The target is OR486, a synthetic construct: MPSEEEEKRRAKQVAKEKILEQNPSSKVQVRRVQKQGNTIRVELEITENGKKTNITVEVEKQGNTFTVKRITETVGSLEHHHHHH

The starting binder is an antibody Fv: VH: DVQLQESGPSLVKPSQTLSLTCSVTGDSLSNKARSWIRKFPGNRLEYMGFVKNEDNQYYNPSLKSRISITRDTSKNQYYLDLNSVTTEDTATYYCANFFAAYWGQGTLVTVSA VL: DIVLTQSPATLSVTPGNSVSLSCRASQSIDEDLHWYQQKSHESPRLLIKYADYHLSGIPSRFSGSGSGTDFTLSINSVETEDFGMYFCQQLEDPPYTFGGGTKLEIK

A model of the two together, with the target as the first chain:
Amino acid sequence: MPSEEEEKRRAKQVAKEKILEQNPSSKVQVRRVQKQGNTIRVELEITENGKKTNITVEVEKQGNTFTVKRITETVGSLEHHHHHH
Amino acid sequence: DVQLQESGPSLVKPSQTLSLTCSVTGDSLSNKARSWIRKFPGNRLEYMGFVKNEDNQYYNPSLKSRISITRDTSKNQYYLDLNSVTTEDTATYYCANFFAAYWGQGTLVTVSA
Amino acid sequence: DIVLTQSPATLSVTPGNSVSLSCRASQSIDEDLHWYQQKSHESPRLLIKYADYHLSGIPSRFSGSGSGTDFTLSINSVETEDFGMYFCQQLEDPPYTFGGGTKLEIK
Repeated sequence: MPSEEEEKRRAKQVAKEKILEQNPSSKVQVRRVQKQGNTIRVELEITENGKKTNITVEVEKQGNTFTVKRITETVGSLEHHHHHH
Repeated sequence: DVQLQESGPSLVKPSQTLSLTCSVTGDSLSNKARSWIRKFPGNRLEYMGFVKNEDNQYYNPSLKSRISITRDTSKNQYYLDLNSVTTEDTATYYCANFFAAYWGQGTLVTVSA
Repeated sequence: DIVLTQSPATLSVTPGNSVSLSCRASQSIDEDLHWYQQKSHESPRLLIKYADYHLSGIPSRFSGSGSGTDFTLSINSVETEDFGMYFCQQLEDPPYTFGGGTKLEIK
């Protein structure tokens, strides 16, 4: 059974991969990882062309599978919500 | 089944432009970065760059603006253009997904007079 | 550019024995390292993502470990089909460079 630390590590990897896939020119830094039940929130900062954006990725654990469920952009003006299956 | 297949010339003369096409089947180009990677004689791999769309591209600085990677979503193809080639550009060229889970079969391009 | 140094350049092994292949980064790349196998006449095959994430369909004898600058690909009980080239690639910072490779050959 994976520890909470291992679960956070896997969720971080899944979140970074998803964000890089969408933003391949960006520098991605993980700022915080928090577990809330079967949901793990990964807070990232991306930098592209000198501009920084904060993104929260919600990753759901089901057994040994980690799936991105929601992506929220929270810097500046607009929040975007993405559902992934 | 995702498949990538390179096509183009196998022989190019020095100073000419090397032009290759990657045809993608089983997956759409939309919103996904696609890469070109080459393997030199002696087993050295070089990441050449990617294209996601017209506003999101990356080129390895080692190629000194000789490189252009473009796409045509209506044909589900993306392209490599490498200008002013020399014999040092002789390599096997691969197209690949950004995370390189899928690679084309590779095409050997020889640069020779 | 981030430089990845793979060692040894050639590793000779008798089938049934276990081996470890090294990849060292010139700066920290966190866990952002992939391992590939390339056999003769084939394209590279992704084995391990993010240093230690084993992909479905890859034999369980392959495993990865490491973070930061020092990474290892381990093959437990090498089989004859495992001979070929092994490459690491970093995904931390473009250009997404590859290591120089390790050739795994029969002893």

Numbering is sequential along each chain. Binder residues are marked heavy or light, and the rest belong to the target. All structures and binding effects here are computed, not measured.

The site is a helix, the loop after it and the start of a strand. Light-chain carboxylates meet the helix's basic Arg9, Arg10, Lys12 and Lys16, while light Lys49 pairs with Glu17. The heavy chain covers the end of the helix and surrounds Pro24 in the loop. Each mutant is compared with the reference, the best design so far, which is initially the starting Fv.

## Heavy Phe99His

Heavy Phe99, in CDR-H3, lies against Glu17, Leu20 and Glu21. The histidine mutant is predicted to associate less readily than the reference. Histidine keeps both glutamates but loses Leu20, suggesting that a smaller, more polar ring covers this hydrophobic spot poorly.

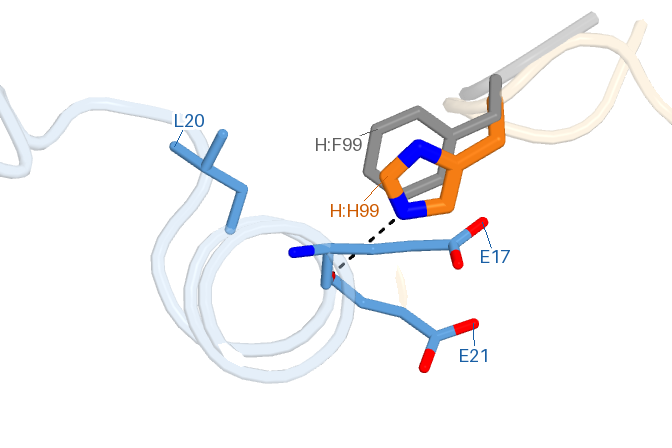
Heavy Phe99His, with the old side chain in gray, the new in orange, and target Glu17, Leu20 and Glu21 in blue. Each close-up shows one of several predicted models, with close polar atoms joined by dashes; the description keeps to bonds found in a majority of the models.

## Light Tyr50Lys

Light Tyr50, in CDR-L2, rests on Gln13 and Glu17. Lysine here produces looser predicted binding than the reference. The mutant cannot be placed with confidence, so I can only suppose that a flexible, charged chain is a poor substitute for a flat ring against the helix.

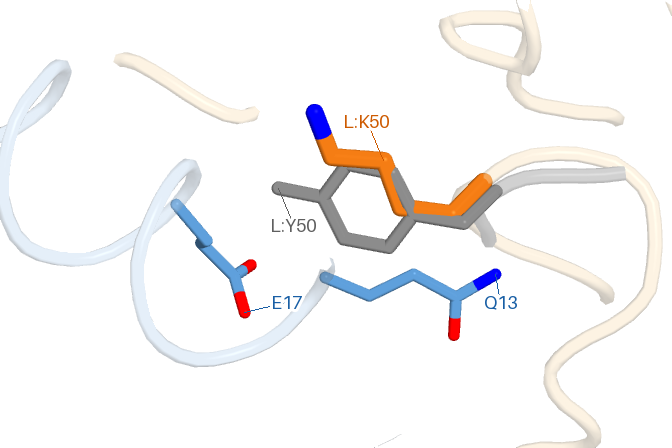
Light Tyr50Lys with target Gln13 and Glu17.

## Heavy Gln57Leu

Heavy Gln57, in CDR-H2, only grazes Ser25. Changing it to leucine has essentially no effect on modelled binding. Leucine is just as peripheral, and although some light-chain polar contacts drop out, this position seems to contribute little. The reference stays.

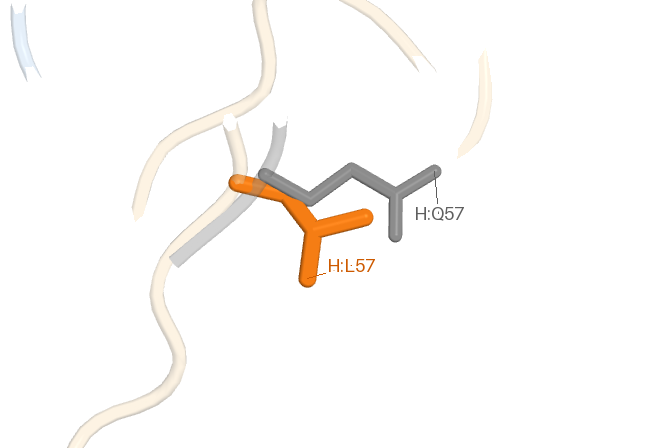
Heavy Gln57Leu, with no target residue near enough to draw.

## Light Tyr53Leu

Light Tyr53, in CDR-L2, brushes Arg10. With leucine, the binder is expected to rank alongside the reference. Leucine settles against Arg10 while light Asp30 loses its salt bridge to Lys16, perhaps an even trade. The mutation is not kept.

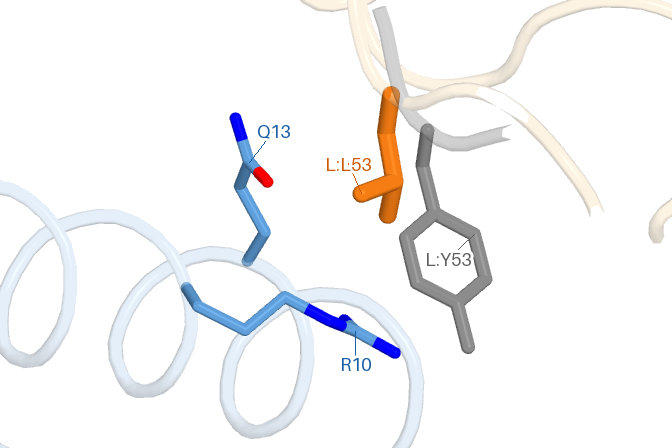
Light Tyr53Leu with target Arg10 and Gln13.

## Light Glu92Arg

Light Glu92, in CDR-L3, forms a salt bridge with Lys27. Reversing its charge appears inconsequential for predicted binding. Arginine hydrogen-bonds to Gln29 and the Val28 backbone, but gives up the Lys27 bridge and sits near the positive Lys16. The bridges from light Asp30 to Lys16 and light Asp52 to Arg10 also go. Gains and losses probably cancel, and the reference is unchanged.

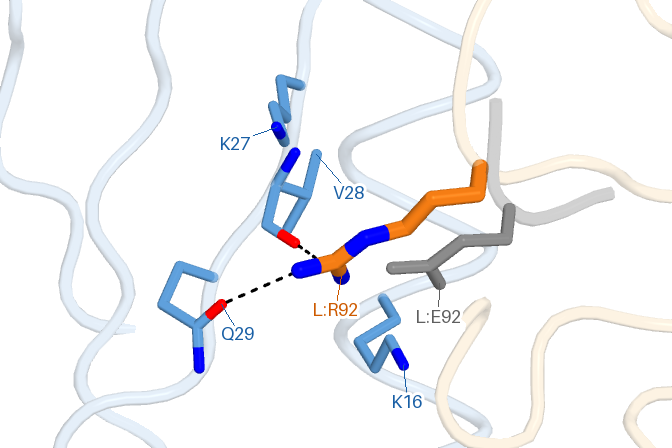
Light Glu92Arg with target Lys16, Lys27, Val28 and Gln29.

## Light Asp52Gly

Light Asp52, in CDR-L2, pairs with both Arg9 and Arg10. The glycine mutant is computed to bind less readily than the reference. Glycine makes no lasting contact, and light Tyr50 slips off Glu17. The likeliest cost is the loss of a countercharge for the arginines.

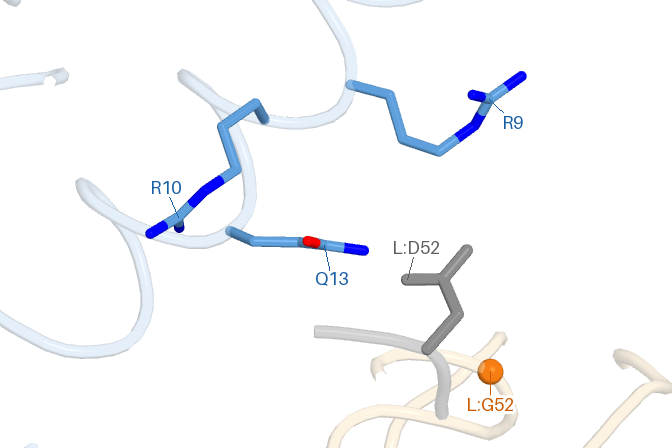
Light Asp52Gly with target Arg9, Arg10 and Gln13.

## Heavy Lys32Arg

Heavy Lys32, in CDR-H1, has no stable partner on the target. Arginine gives predicted binding equivalent to the reference. It finds no partner either and preserves the charge, which presumably explains the indifference. Lysine stays.

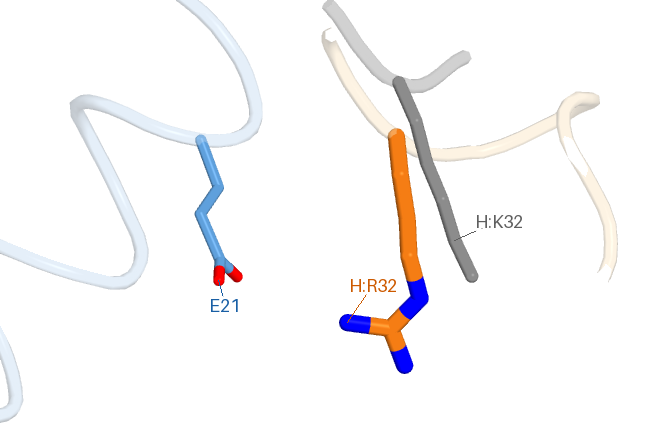
Heavy Lys32Arg with target Glu21.

## Light Glu31Asp

Light Glu31, in CDR-L1, bridges to Arg9 and Lys12 and hydrogen-bonds to Gln13. Shortening it to aspartate greatly improves predicted binding. The carboxylate keeps Lys12 and Gln13 but exchanges Arg9 for Lys16. Nearby, light Tyr50 gains packing against Lys16 and a backbone hydrogen bond to Gln13, and light Asp52 also bonds to Gln13, though heavy Asn56 loses its bond to Ser25.

My reading is that the shorter acid lets CDR-L1 and CDR-L2 seat more snugly on the helix. This mutant becomes the reference.

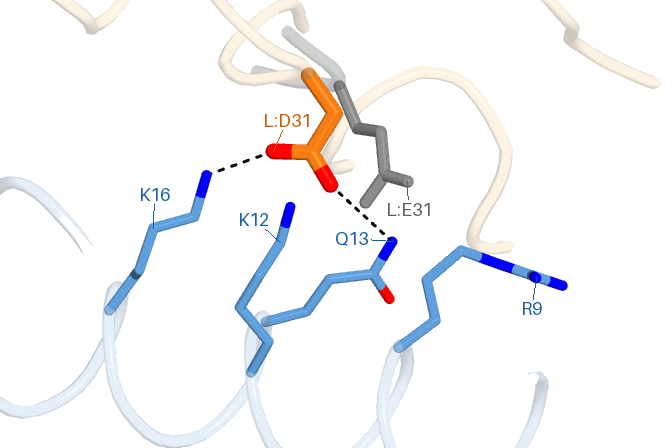
Light Glu31Asp with target Arg9, Lys12, Gln13 and Lys16.

## Light Ala51Val

Light Ala51 sits between two contact residues of CDR-L2 without itself engaging the target. With valine, the binder is predicted to rank far below the reference. Valine makes no contact either, but light Asp31 and light Tyr50 both lose Lys16. The branched side chain may disturb how these loops sit, at a cost that new contacts elsewhere do not repay.

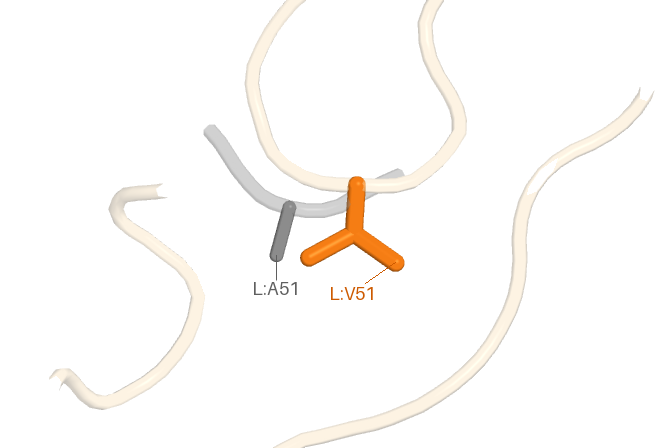
Light Ala51Val, with no target residue near enough to draw.

## Heavy Ala33Trp

Heavy Ala33, in CDR-H1, sits against Pro24. Tryptophan appears severely detrimental to modelled binding. There is no reliable structure of this complex to inspect, but an indole is plausibly too large for the space around the proline.

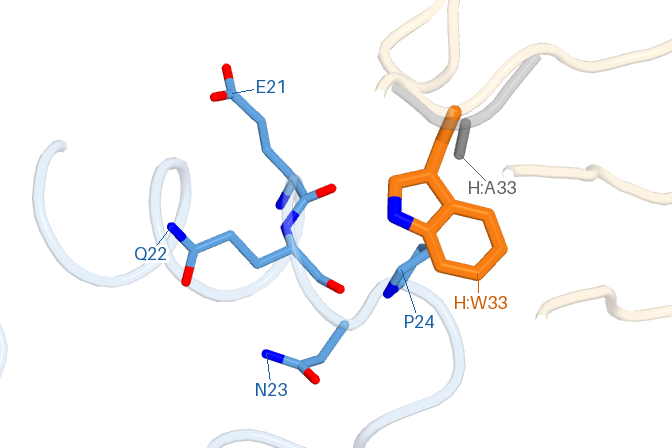
Heavy Ala33Trp with target Glu21, Gln22, Asn23 and Pro24.

## Light Asp30Pro

In the reference, light Asp30 of CDR-L1 pairs with Lys12 and Lys16. The proline mutant is predicted to associate far less readily. Proline holds neither lysine, and neighbouring light Asp31 loses both as well. Beyond removing a charge, proline probably bends the loop out of its binding shape.

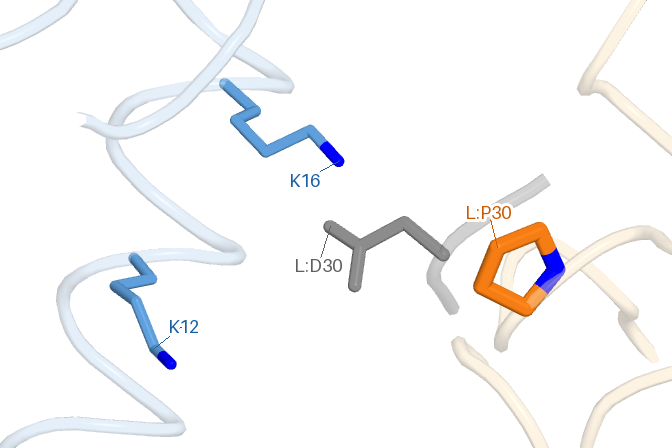
Light Asp30Pro with target Lys12 and Lys16.

## Heavy Tyr58Phe

Heavy Tyr58, in CDR-H2, makes no persistent target contact. Removing its hydroxyl produces looser computed binding than the reference. Phenylalanine also stays off the target, while heavy Asn56 regains Ser25 and light Tyr50 loses Lys16. These indirect shifts do not clearly explain the result.

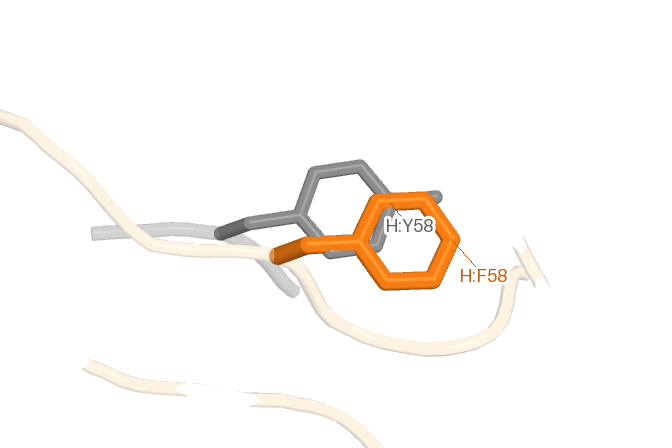
Heavy Tyr58Phe, with no target residue near enough to draw.

## Light Glu92Arg with light Asp31

In the current reference, light Glu92 only skims Lys27. Mutating it to arginine improves predicted binding. Arginine hydrogen-bonds to the Val28 backbone, light Asp93 lies against Lys27, and light Tyr50 gains a bond to the Glu17 backbone.

The same mutation is neutral in the starting Fv. The difference may be that here it has no salt bridge to sacrifice and shows no close approach to Lys16. This double mutant becomes the reference.

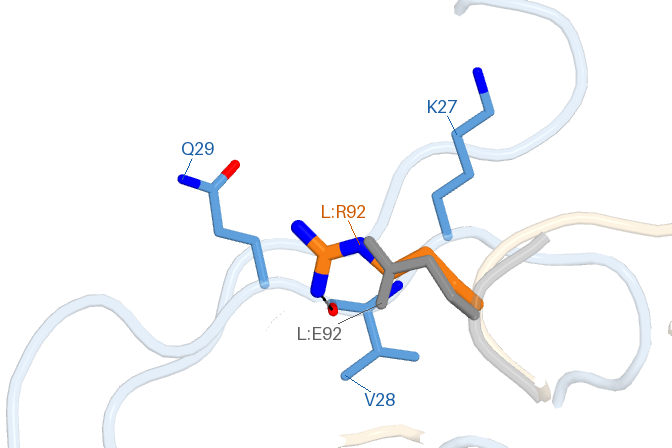
Light Glu92Arg with target Lys27, Val28 and Gln29.

## Heavy Ala101Ile

Heavy Ala101, in CDR-H3, does not engage the target. With isoleucine, the binder is expected to rank level with the reference. The added bulk reaches nothing on the target and shifts no contacts, so it seems merely tolerated and is not kept.

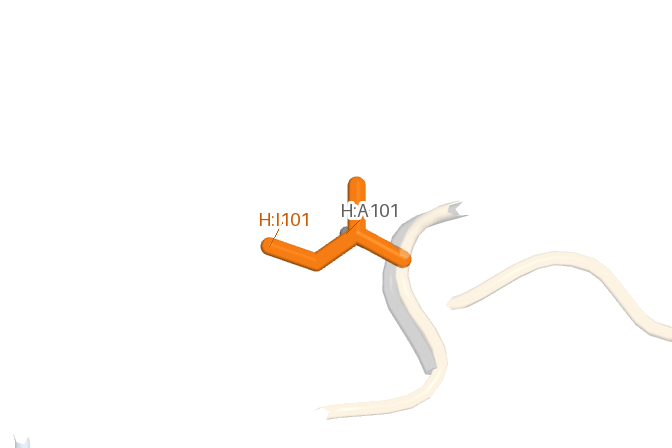
Heavy Ala101Ile, with no target residue near enough to draw.

## Heavy Asp55Arg

Heavy Asp55, in CDR-H2, lacks a regular target partner. Arginine appears to make little difference to computed binding. It too stays unpaired, though light Tyr50 loses its bond to the Glu17 backbone. Charge here is probably too remote to matter, and the reference stands.

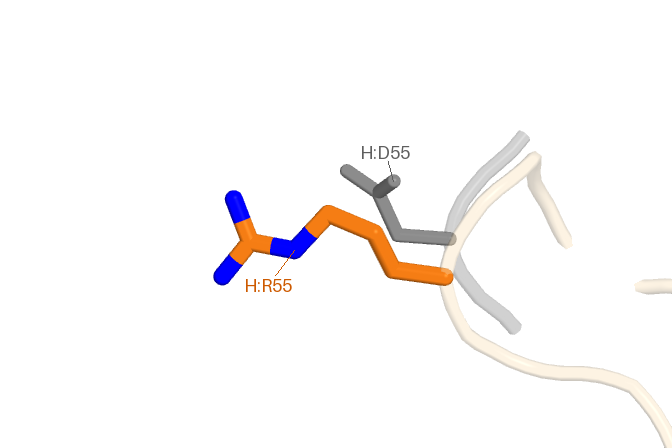
Heavy Asp55Arg, with no target residue near enough to draw.

## Heavy Phe50Val

Heavy Phe50, in CDR-H2, spans Pro24 and Ser25. The valine mutant is predicted to bind less readily than the reference. Valine reaches only Pro24. Other heavy-chain residues pick up contacts, but light Tyr50 and light Asp52 lose hydrogen bonds to the helix, so the ring may help position the whole Fv.

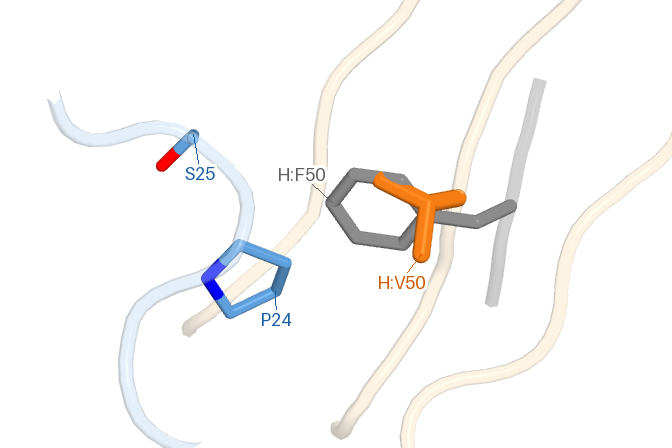
Heavy Phe50Val with target Pro24 and Ser25.

## The final design and what the target wants

The best design carries light Glu31Asp and light Glu92Arg, and its confidently modelled complex ranks far above the start: VH: DVQLQESGPSLVKPSQTLSLTCSVTGDSLSNKARSWIRKFPGNRLEYMGFVKNEDNQYYNPSLKSRISITRDTSKNQYYLDLNSVTTEDTATYYCANFFAAYWGQGTLVTVSA VL: DIVLTQSPATLSVTPGNSVSLSCRASQSIDDDLHWYQQKSHESPRLLIKYADYHLSGIPSRFSGSGSGTDFTLSINSVETEDFGMYFCQQLRDPPYTFGGGTKLEIK

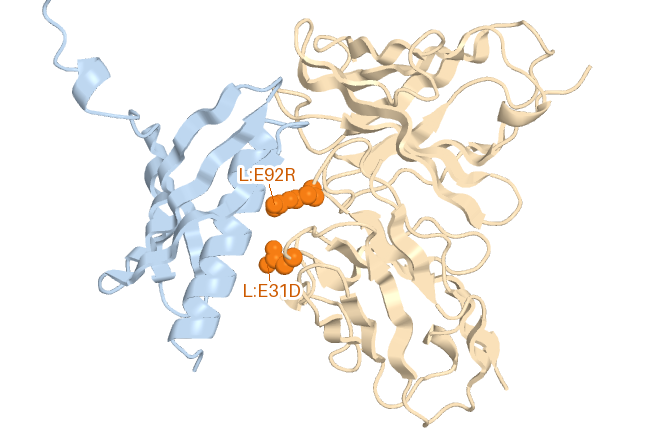
The final complex, with the target in pale blue, the binder in pale orange and the side chains that differ from the start as orange spheres.

Along the helix, the predictions favor short acids: aspartates at light 30, 31 and 32 around Lys12 and Lys16, and at light 52 facing Arg9. Reach matters as well as charge, since the largest gain comes from removing one methylene. At the strand, they favor arginine at light 92 bonding to the Val28 backbone, a benefit seen only with light Asp31 present.

They also favor keeping the aromatic side chains: light Tyr50 on the helix, heavy Phe99 over Leu20, and heavy Phe50 across Pro24 and Ser25. They disfavor smaller or charged replacements for those rings, added bulk at heavy Ala33 or light Ala51, proline at light 30 and glycine at light 52. Peripheral mutations mostly leave predicted binding unchanged, but light Ala51 and heavy Tyr58 show that a residue can matter without holding the target itself.